The surface this binder covered was a stretch of helix and several neighbouring loops on a bacterial dinitrogenase iron-molybdenum cofactor biosynthesis domain-containing protein. It mixed arginines, acidic residues and exposed backbone with small hydrophobic patches.

Target sequence: MPAKRLIAVAADDDRGLESEVSHHFGRCPYYVIVESEDGRIGPVRVVSNPYYDEHSPGQVPMFIKSQGIAVMIAGGMGSRAKEIFDHHGIEVATGAQGTVRRTLEDYLGGRLSGYDPCSGRDGGHDHGDCH

Starting minibinder: SLSKKERRKEFRKLAKEFKEKVKKLKEESPVSDEIFEEMLNLYLPYIEDLEMDENITEKDLRNVEKYIDKFKKDLKEKEKELEKQQ

Backbone model:
Amino acid sequence: MPAKRLIAVAADDDRGLESEVSHHFGRCPYYVIVESEDGRIGPVRVVSNPYYDEHSPGQVPMFIKSQGIAVMIAGGMGSRAKEIFDHHGIEVATGAQGTVRRTLEDYLGGRLSGYDPCSGRDGGHDHGDCH
Amino acid sequence: SLSKKERRKEFRKLAKEFKEKVKKLKEESPVSDEIFEEMLNLYLPYIEDLEMDENITEKDLRNVEKYIDKFKKDLKEKEKELEKQQ
Repeated sequence: MPAKRLIAVAADDDRGLESEVSHHFGRCPYYVIVESEDGRIGPVRVVSNPYYDEHSPGQVPMFIKSQGIAVMIAGGMGSRAKEIFDHHGIEVATGAQGTVRRTLEDYLGGRLSGYDPCSGRDGGHDHGDCH
Repeated sequence: SLSKKERRKEFRKLAKEFKEKVKKLKEESPVSDEIFEEMLNLYLPYIEDLEMDENITEKDLRNVEKYIDKFKKDLKEKEKELEKQQ
């Protein structure tokens, strides 16, 4: 049977679809993982980021891969993490804001897509990649 | 204690130092490019994620320094492993 797509959204709290999307794909306390089929939001679960307390901070991209995630959504993401996800065939969407629900609706509706190294804030990379 | 602005400035200094050291270590290291990049993948994504954060903490700064040191130690240990296999 074809597998449903798992979409992970970086989240700042554990309220599921009503969580605020995190500006950080890897320094967020939670991921909201959603099964999507036919462009619809299916079952939702919230998992803690096991690397949030910085014991093994470089493990986050491989943790996301280990969860069977097909799409990683966050407010922002650095180019190295993007390269790792590309290598493993994981789609990345950045620039997400607001709630996880709104973010998923925007993504599934085609209004949120693609990677922008300047996503999230003006305080990040503002020279080579963000002008 | 440092202010928010001072912590961001200190972080930018540390991140620049890390990236410069990575370039130098890559030139000097006998490990293959593939192994080097795999080892770097344990640290660089975290540093880049912090670059996007407005609220760098003192703990974040200590962690960045720890990761710079840890990357160097891991690389040296890998180099010693390669020498022993000769």

None of these binders was made or assayed, so every structure and outcome is a computed prediction.

The 86-residue binder initially leaned on its second helix, which reached from target Arg80 to target Arg27. The following loop and third helix added further contacts.

## Trial 1: E48G and E54R

When E48G and E54R were made in the starting design, the first parent sequence, predicted binding dropped sharply. Binder Glu48, in helix 2, had hydrogen-bonded to the backbone of target Ser79 and Arg80, while binder Glu54, in the loop, had paired with target Arg121. Glycine removed one side chain and arginine reversed the other's charge. Either could have hurt, and no reliable bound structure emerged.

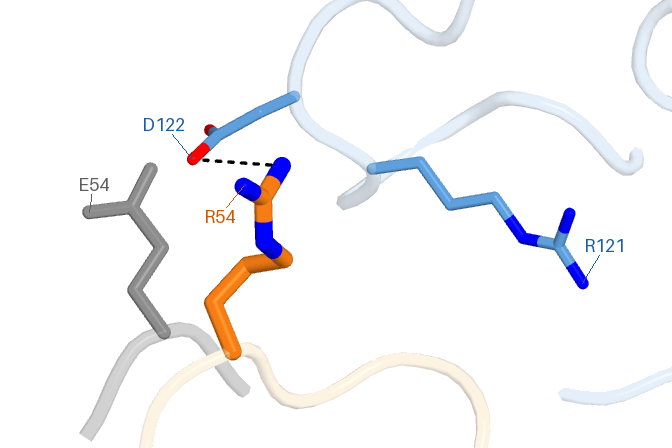
E54R is shown with target Arg121 and Asp122, with the old side chain gray, the new one orange and target residues blue. These views use one predicted model apiece and draw its polar contacts as dashes; the text counts only contacts that most of the models share.

## Trial 2: D53N and N63K

The D53N, N63K variant's modelled affinity was far below the parent sequence's. Binder Asp53, in the loop, had touched target His24 and formed a salt bridge with Arg27, and binder Asn63, in helix 3, had rested against target Glu54. Neutralizing the aspartate was a plausible cause, though the lysine may have contributed.

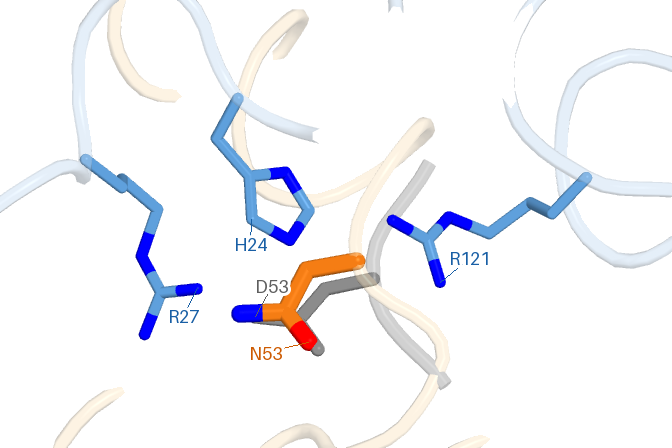
D53N is overlaid on the parent's pose near target His24, Arg27 and Arg121.

## Trial 3: R8N, D49N, E51D and Y67F

Together, R8N, D49N, E51D and Y67F produced much looser predicted binding. Binder Arg8 and Glu51 had made little or no contact. Binder Asp49 and Tyr67, however, had hydrogen-bonded to the target backbone at Arg27 and Glu54, respectively. Losing a negative charge beside Arg27 may have mattered, but the four effects could not be separated.

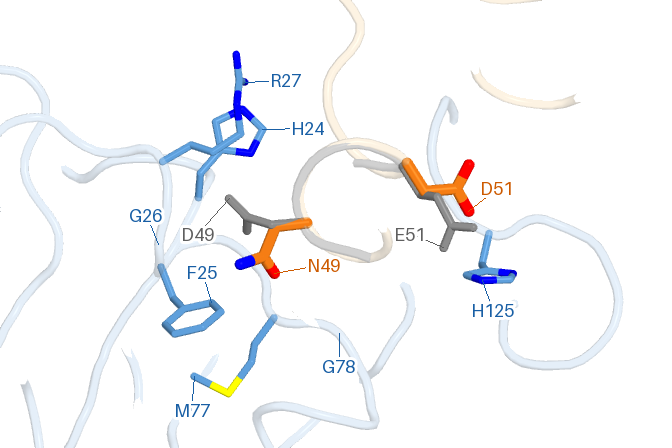
D49N and E51D are overlaid on the parent's pose, with target His24 through Arg27, Met77 and His125.

## Trial 4: N41G

With N41G alone, computed binding fell steeply. Binder Asn41, in helix 2, had hydrogen-bonded to target Arg80 and leaned on Ile84. Glycine offers no side chain for packing and tends to loosen helices, and both effects probably counted here.

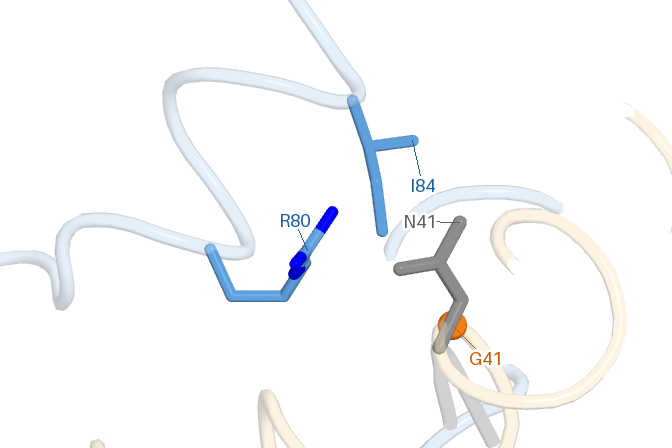
N41G is shown beside target Arg80 and Ile84.

## Trial 5: L42Y and D49E

The L42Y, D49E variant's predicted affinity was higher, and it became the parent sequence. In helix 2, binder Tyr42 kept the backbone hydrogen bond to target Gly58 and added contact with Gln59. Where Asp49 had reached only target Arg27, Glu49 lay along the loop from His24 to Arg27, hydrogen-bonding to His24 and the backbone of Gly26 and Arg27.

The longer acid apparently suited that loop, although the tyrosine could have shared the credit. Meanwhile, binder Leu40 lost touch with target Arg80.

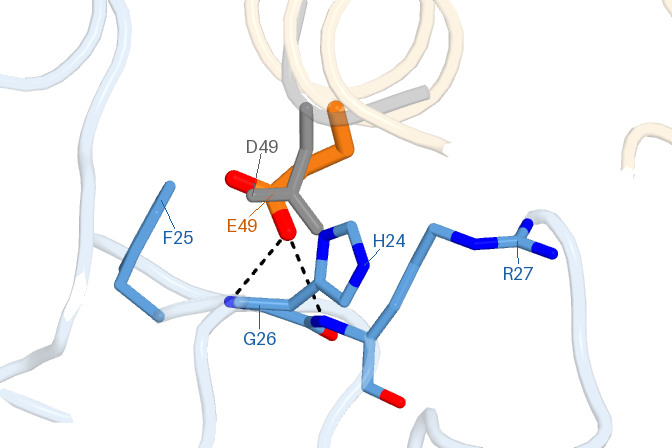
D49E is shown with target His24, Phe25, Gly26 and Arg27.

## Trial 6: L44E and E49D

Against the new parent sequence, L44E with E49D gave much weaker modelled binding. Binder Leu44, in helix 2, had sat against target Arg80. Shortening binder Glu49 probably sacrificed its reach along the target's His24 loop. Yet the starting design had docked with aspartate there, so that alone did not explain why this variant found no convincing fit.

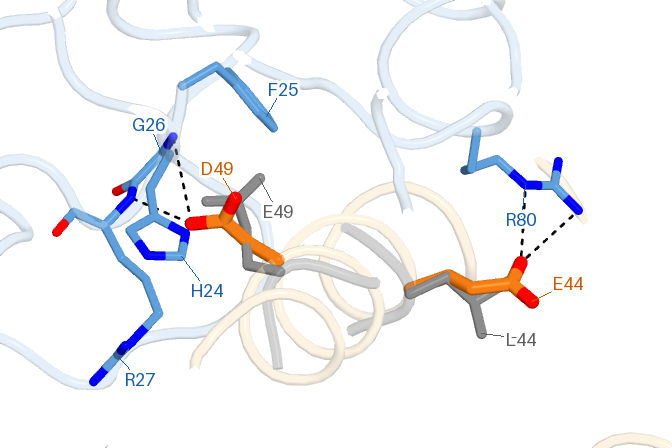
E49D and L44E are shown with target His24 through Arg27 and Arg80.

## Trial 7: E54P

When E54P was made, predicted binding stayed about level, and the edit was not kept. In this parent sequence, binder Glu54 no longer held a lasting contact with the target, and proline made none either. The loop evidently tolerated a stiffer residue.

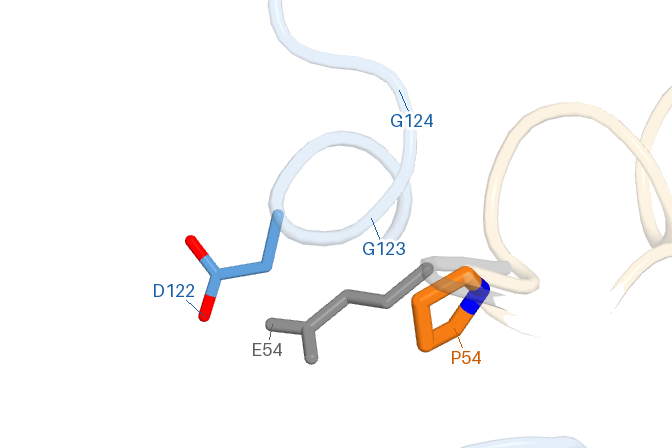
E54P is shown near target Asp122, Gly123 and Gly124.

## Trial 8: E37Q and E54A

The E37Q, E54A variant's computed affinity was far lower. Binder Glu37, in helix 2, had made a salt bridge and a backbone hydrogen bond with target Arg80. Since binder position 54 lacked persistent contacts and had tolerated proline, the missing charge at 37 was the likelier cause, though it was not isolated.

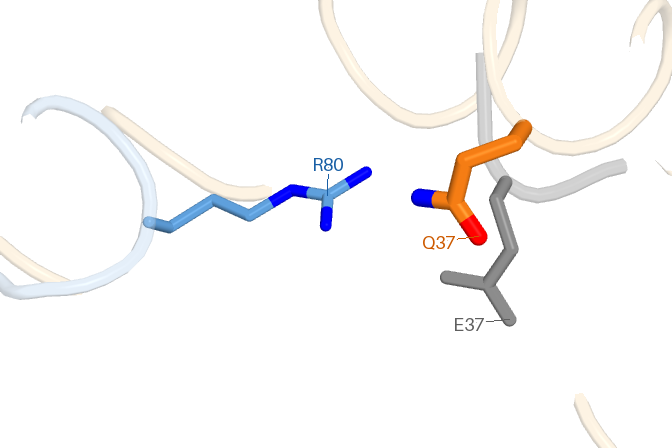
E37Q is shown beside target Arg80.

## Trial 9: L44A, P45R, E49L and K70D

Combining L44A, P45R, E49L and K70D produced far looser predicted binding. Binder Leu44 and Pro45 had both rested on target Arg80, whereas Lys70, in helix 3, had only grazed target Pro57. An arginine at 45 might have repelled Arg80, and leucine could not reproduce the side-chain hydrogen bonds of binder Glu49. Without a dependable complex, these remained guesses.

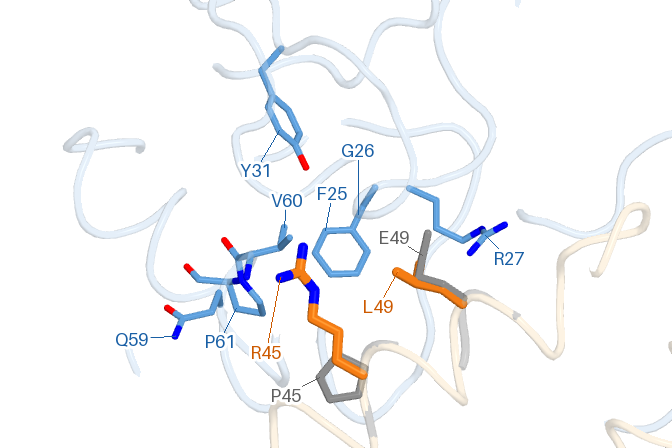
E49L and P45R are overlaid on the parent's pose near target Phe25, Arg27, Gln59 and Pro61.

## Trial 10: P45Y, E48Q, E54P and N63R

With P45Y, E48Q, E54P and N63R, modelled binding went up, and all four were carried forward. Binder Pro45 had touched only target Arg80, but Tyr45 also reached Phe25, Pro61, Ala81 and Ile84, a hydrophobic patch well suited to a ring. Removing proline may also have steadied helix 2.

Binder Gln48 hydrogen-bonded to target Ser79 and the Arg80 backbone, where glutamate had held the backbone of Arg80 and Ala81. Binder Arg63 lay against target His55, which asparagine had only brushed, and bonded to the backbone of target Asp53. Binder Pro54 stayed uninvolved.

Elsewhere, binder Tyr42 gained packing against target Met62 and Ile84, while binder residues 37, 42 and 49 lost backbone hydrogen bonds. No single edit could be credited.

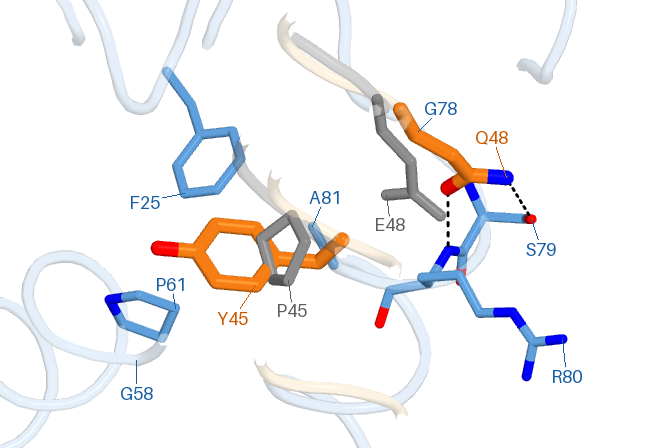
P45Y and E48Q are shown with target Phe25, Pro61 and Gly78 through Ala81.

## Trial 11: Y43F, Y45F, E49I and K70G

The variant carrying Y43F, Y45F, E49I and K70G had a much lower expected affinity than the parent sequence. Binder Tyr43 and Lys70 had contacted target Pro57, Tyr45 had covered the hydrophobic patch, and Glu49 had touched target Phe25. Both rings survived, so the contacts offered no clear explanation. Lost polar groups or a glycine in helix 3 might have been responsible.

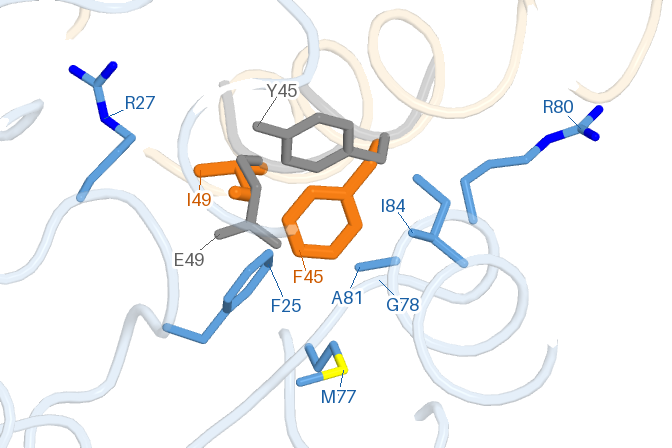
Y45F and E49I are overlaid on the parent's pose near target Phe25, Arg27, Arg80 and Ile84.

## Trial 12: Y45N and E49V

Y45N with E49V produced far weaker predicted binding. Asparagine was probably too small and polar to replace binder Tyr45 among target Phe25, Pro61 and Ile84. Valine, a poor helix former, also removed the charge of binder Glu49 next to target Phe25. Either edit could have accounted for the loss.

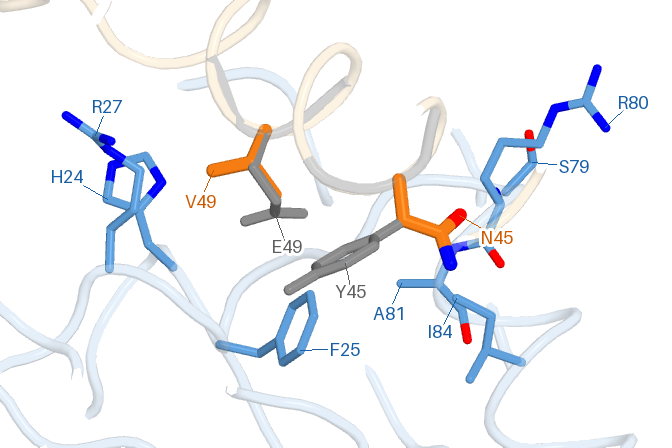
Y45N and E49V are overlaid on the parent's pose with target Phe25, Arg27, Ala81 and Ile84.

## Trial 13: N41L

When N41L was made, computed binding rose, and the edit joined the parent sequence. Binder Asn41 had hydrogen-bonded to target Arg80 and Glu83 and touched Ile84, whereas leucine packed against all three. Taken with the glycine result, this suggested that nonpolar bulk and helix stability mattered more here than hydrogen bonds.

Neighbouring contacts shifted too. Binder Tyr45 gained a hydrogen bond to target Glu54, and binder Glu49 gained one to the target Gly78 backbone. Binder Tyr46 traded target His55 for Glu54, and Tyr42 left target Met62.

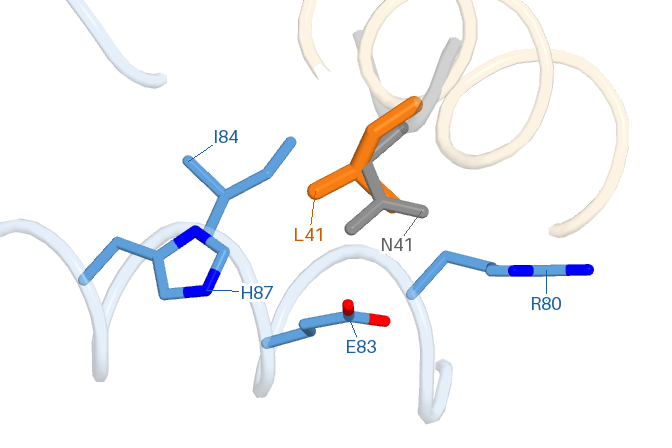
N41L is shown with target Arg80, Glu83, Ile84 and His87.

## Trial 14: D33E

The D33E variant's predicted affinity was essentially the same, so the parent sequence stood. Neither acid at this helix 2 position engaged the target consistently. A close approach between the like charges of binder Asp60 and target Asp53 disappeared, without evident benefit.

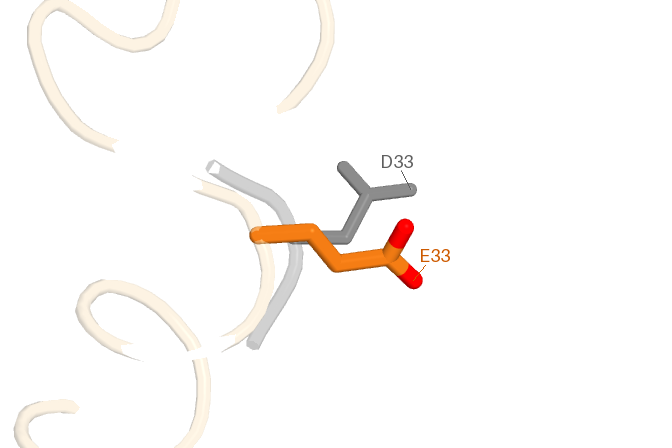
D33E is shown with no target residue near enough to draw.

## Trial 15: Q48K

Q48K alone produced much looser modelled binding. Binder Gln48 had nestled against target Gly78 and hydrogen-bonded to Ser79 and Arg80 at the start of a target helix. Backbone NH groups exposed at such sites favor acceptors like glutamine or glutamate. Lysine's charged amine cannot accept those bonds and was probably repelled by Arg80 as well.

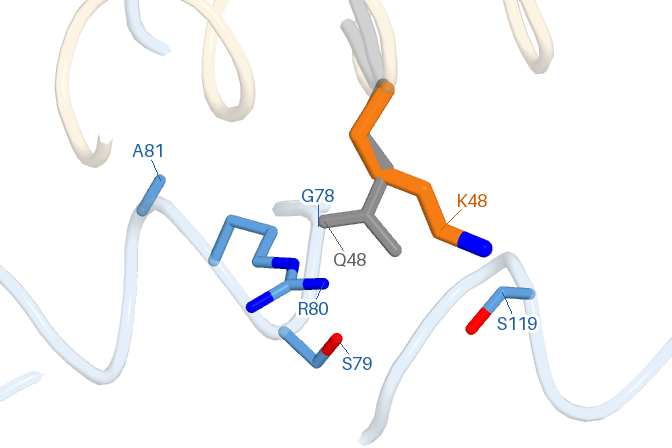
Q48K is overlaid on the parent's pose near target Gly78 through Ala81 and Ser119.

## Trial 16: L44E and Y67F

With L44E and Y67F, predicted binding went up, and both were kept. Binder Glu44 preserved leucine's packing against target Arg80 and added a salt bridge, while Phe67 rested on target Pro57 as tyrosine had. Binder Tyr46 exchanged its hydrogen bond to target Arg27 for one to the target Glu54 backbone and picked up contact with Ser56.

The salt bridge was an appealing explanation, but neither edit was tried alone. Both had appeared in much poorer variants, in trials 6 and 3 respectively, which showed how little a combination can reveal about each member.

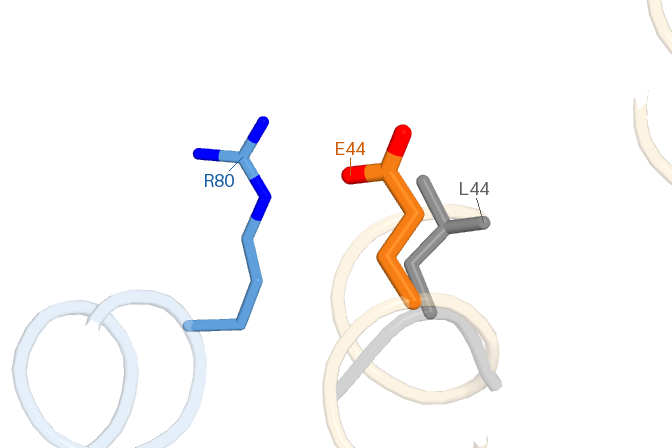
L44E is shown beside target Arg80.

## The resulting design and what the predictions favored

The best design came from trial 16, with far better predicted binding than the start. It carried N41L, L42Y, L44E, P45Y, E48Q, D49E, E54P, N63R and Y67F.

Final sequence: SLSKKERRKEFRKLAKEFKEKVKKLKEESPVSDEIFEEMLLYYEYYIQELEMDPNITEKDLRRVEKFIDKFKKDLKEKEKELEKQQ

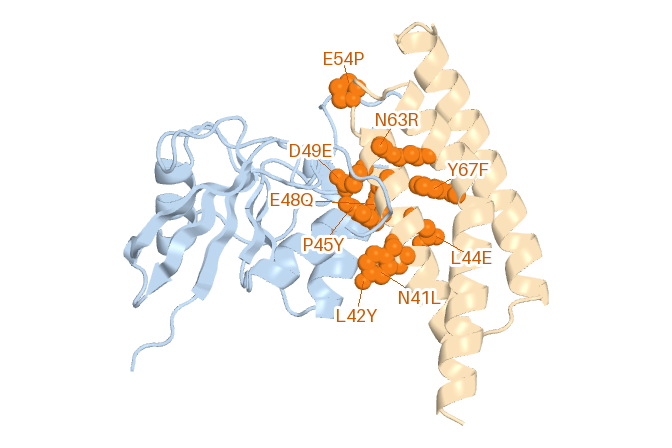
The final complex is shown with the target pale blue, the binder pale orange and side chains changed from the start as orange spheres.

The predictions favored an interface carried by binder helix 2. That meant leucine at 41 against target Arg80, Glu83 and Ile84, tyrosine at 42 by Pro57 and His88, and tyrosine at 45 over Phe25, Pro61 and Ile84. Around that core, they favored glutamate at 44 for target Arg80, a hydrogen-bond acceptor at 48 for the Ser79 and Arg80 backbone, and glutamate at 49 near Phe25 and Gly78.

Beyond that helix, binder Asp53 and Asp60 paired with target Arg27, binder Lys59 and Arg63 paired with target Asp53, and a ring at binder position 67 covered target Pro57. Binder positions 33 and 54 tolerated the single edits tried.

The clearest things to avoid were glycine at binder position 41 and lysine at 48. Combined edits also argued, less directly, against removing the acids at 37 and 53, putting asparagine or arginine at 45, or making 49 hydrophobic.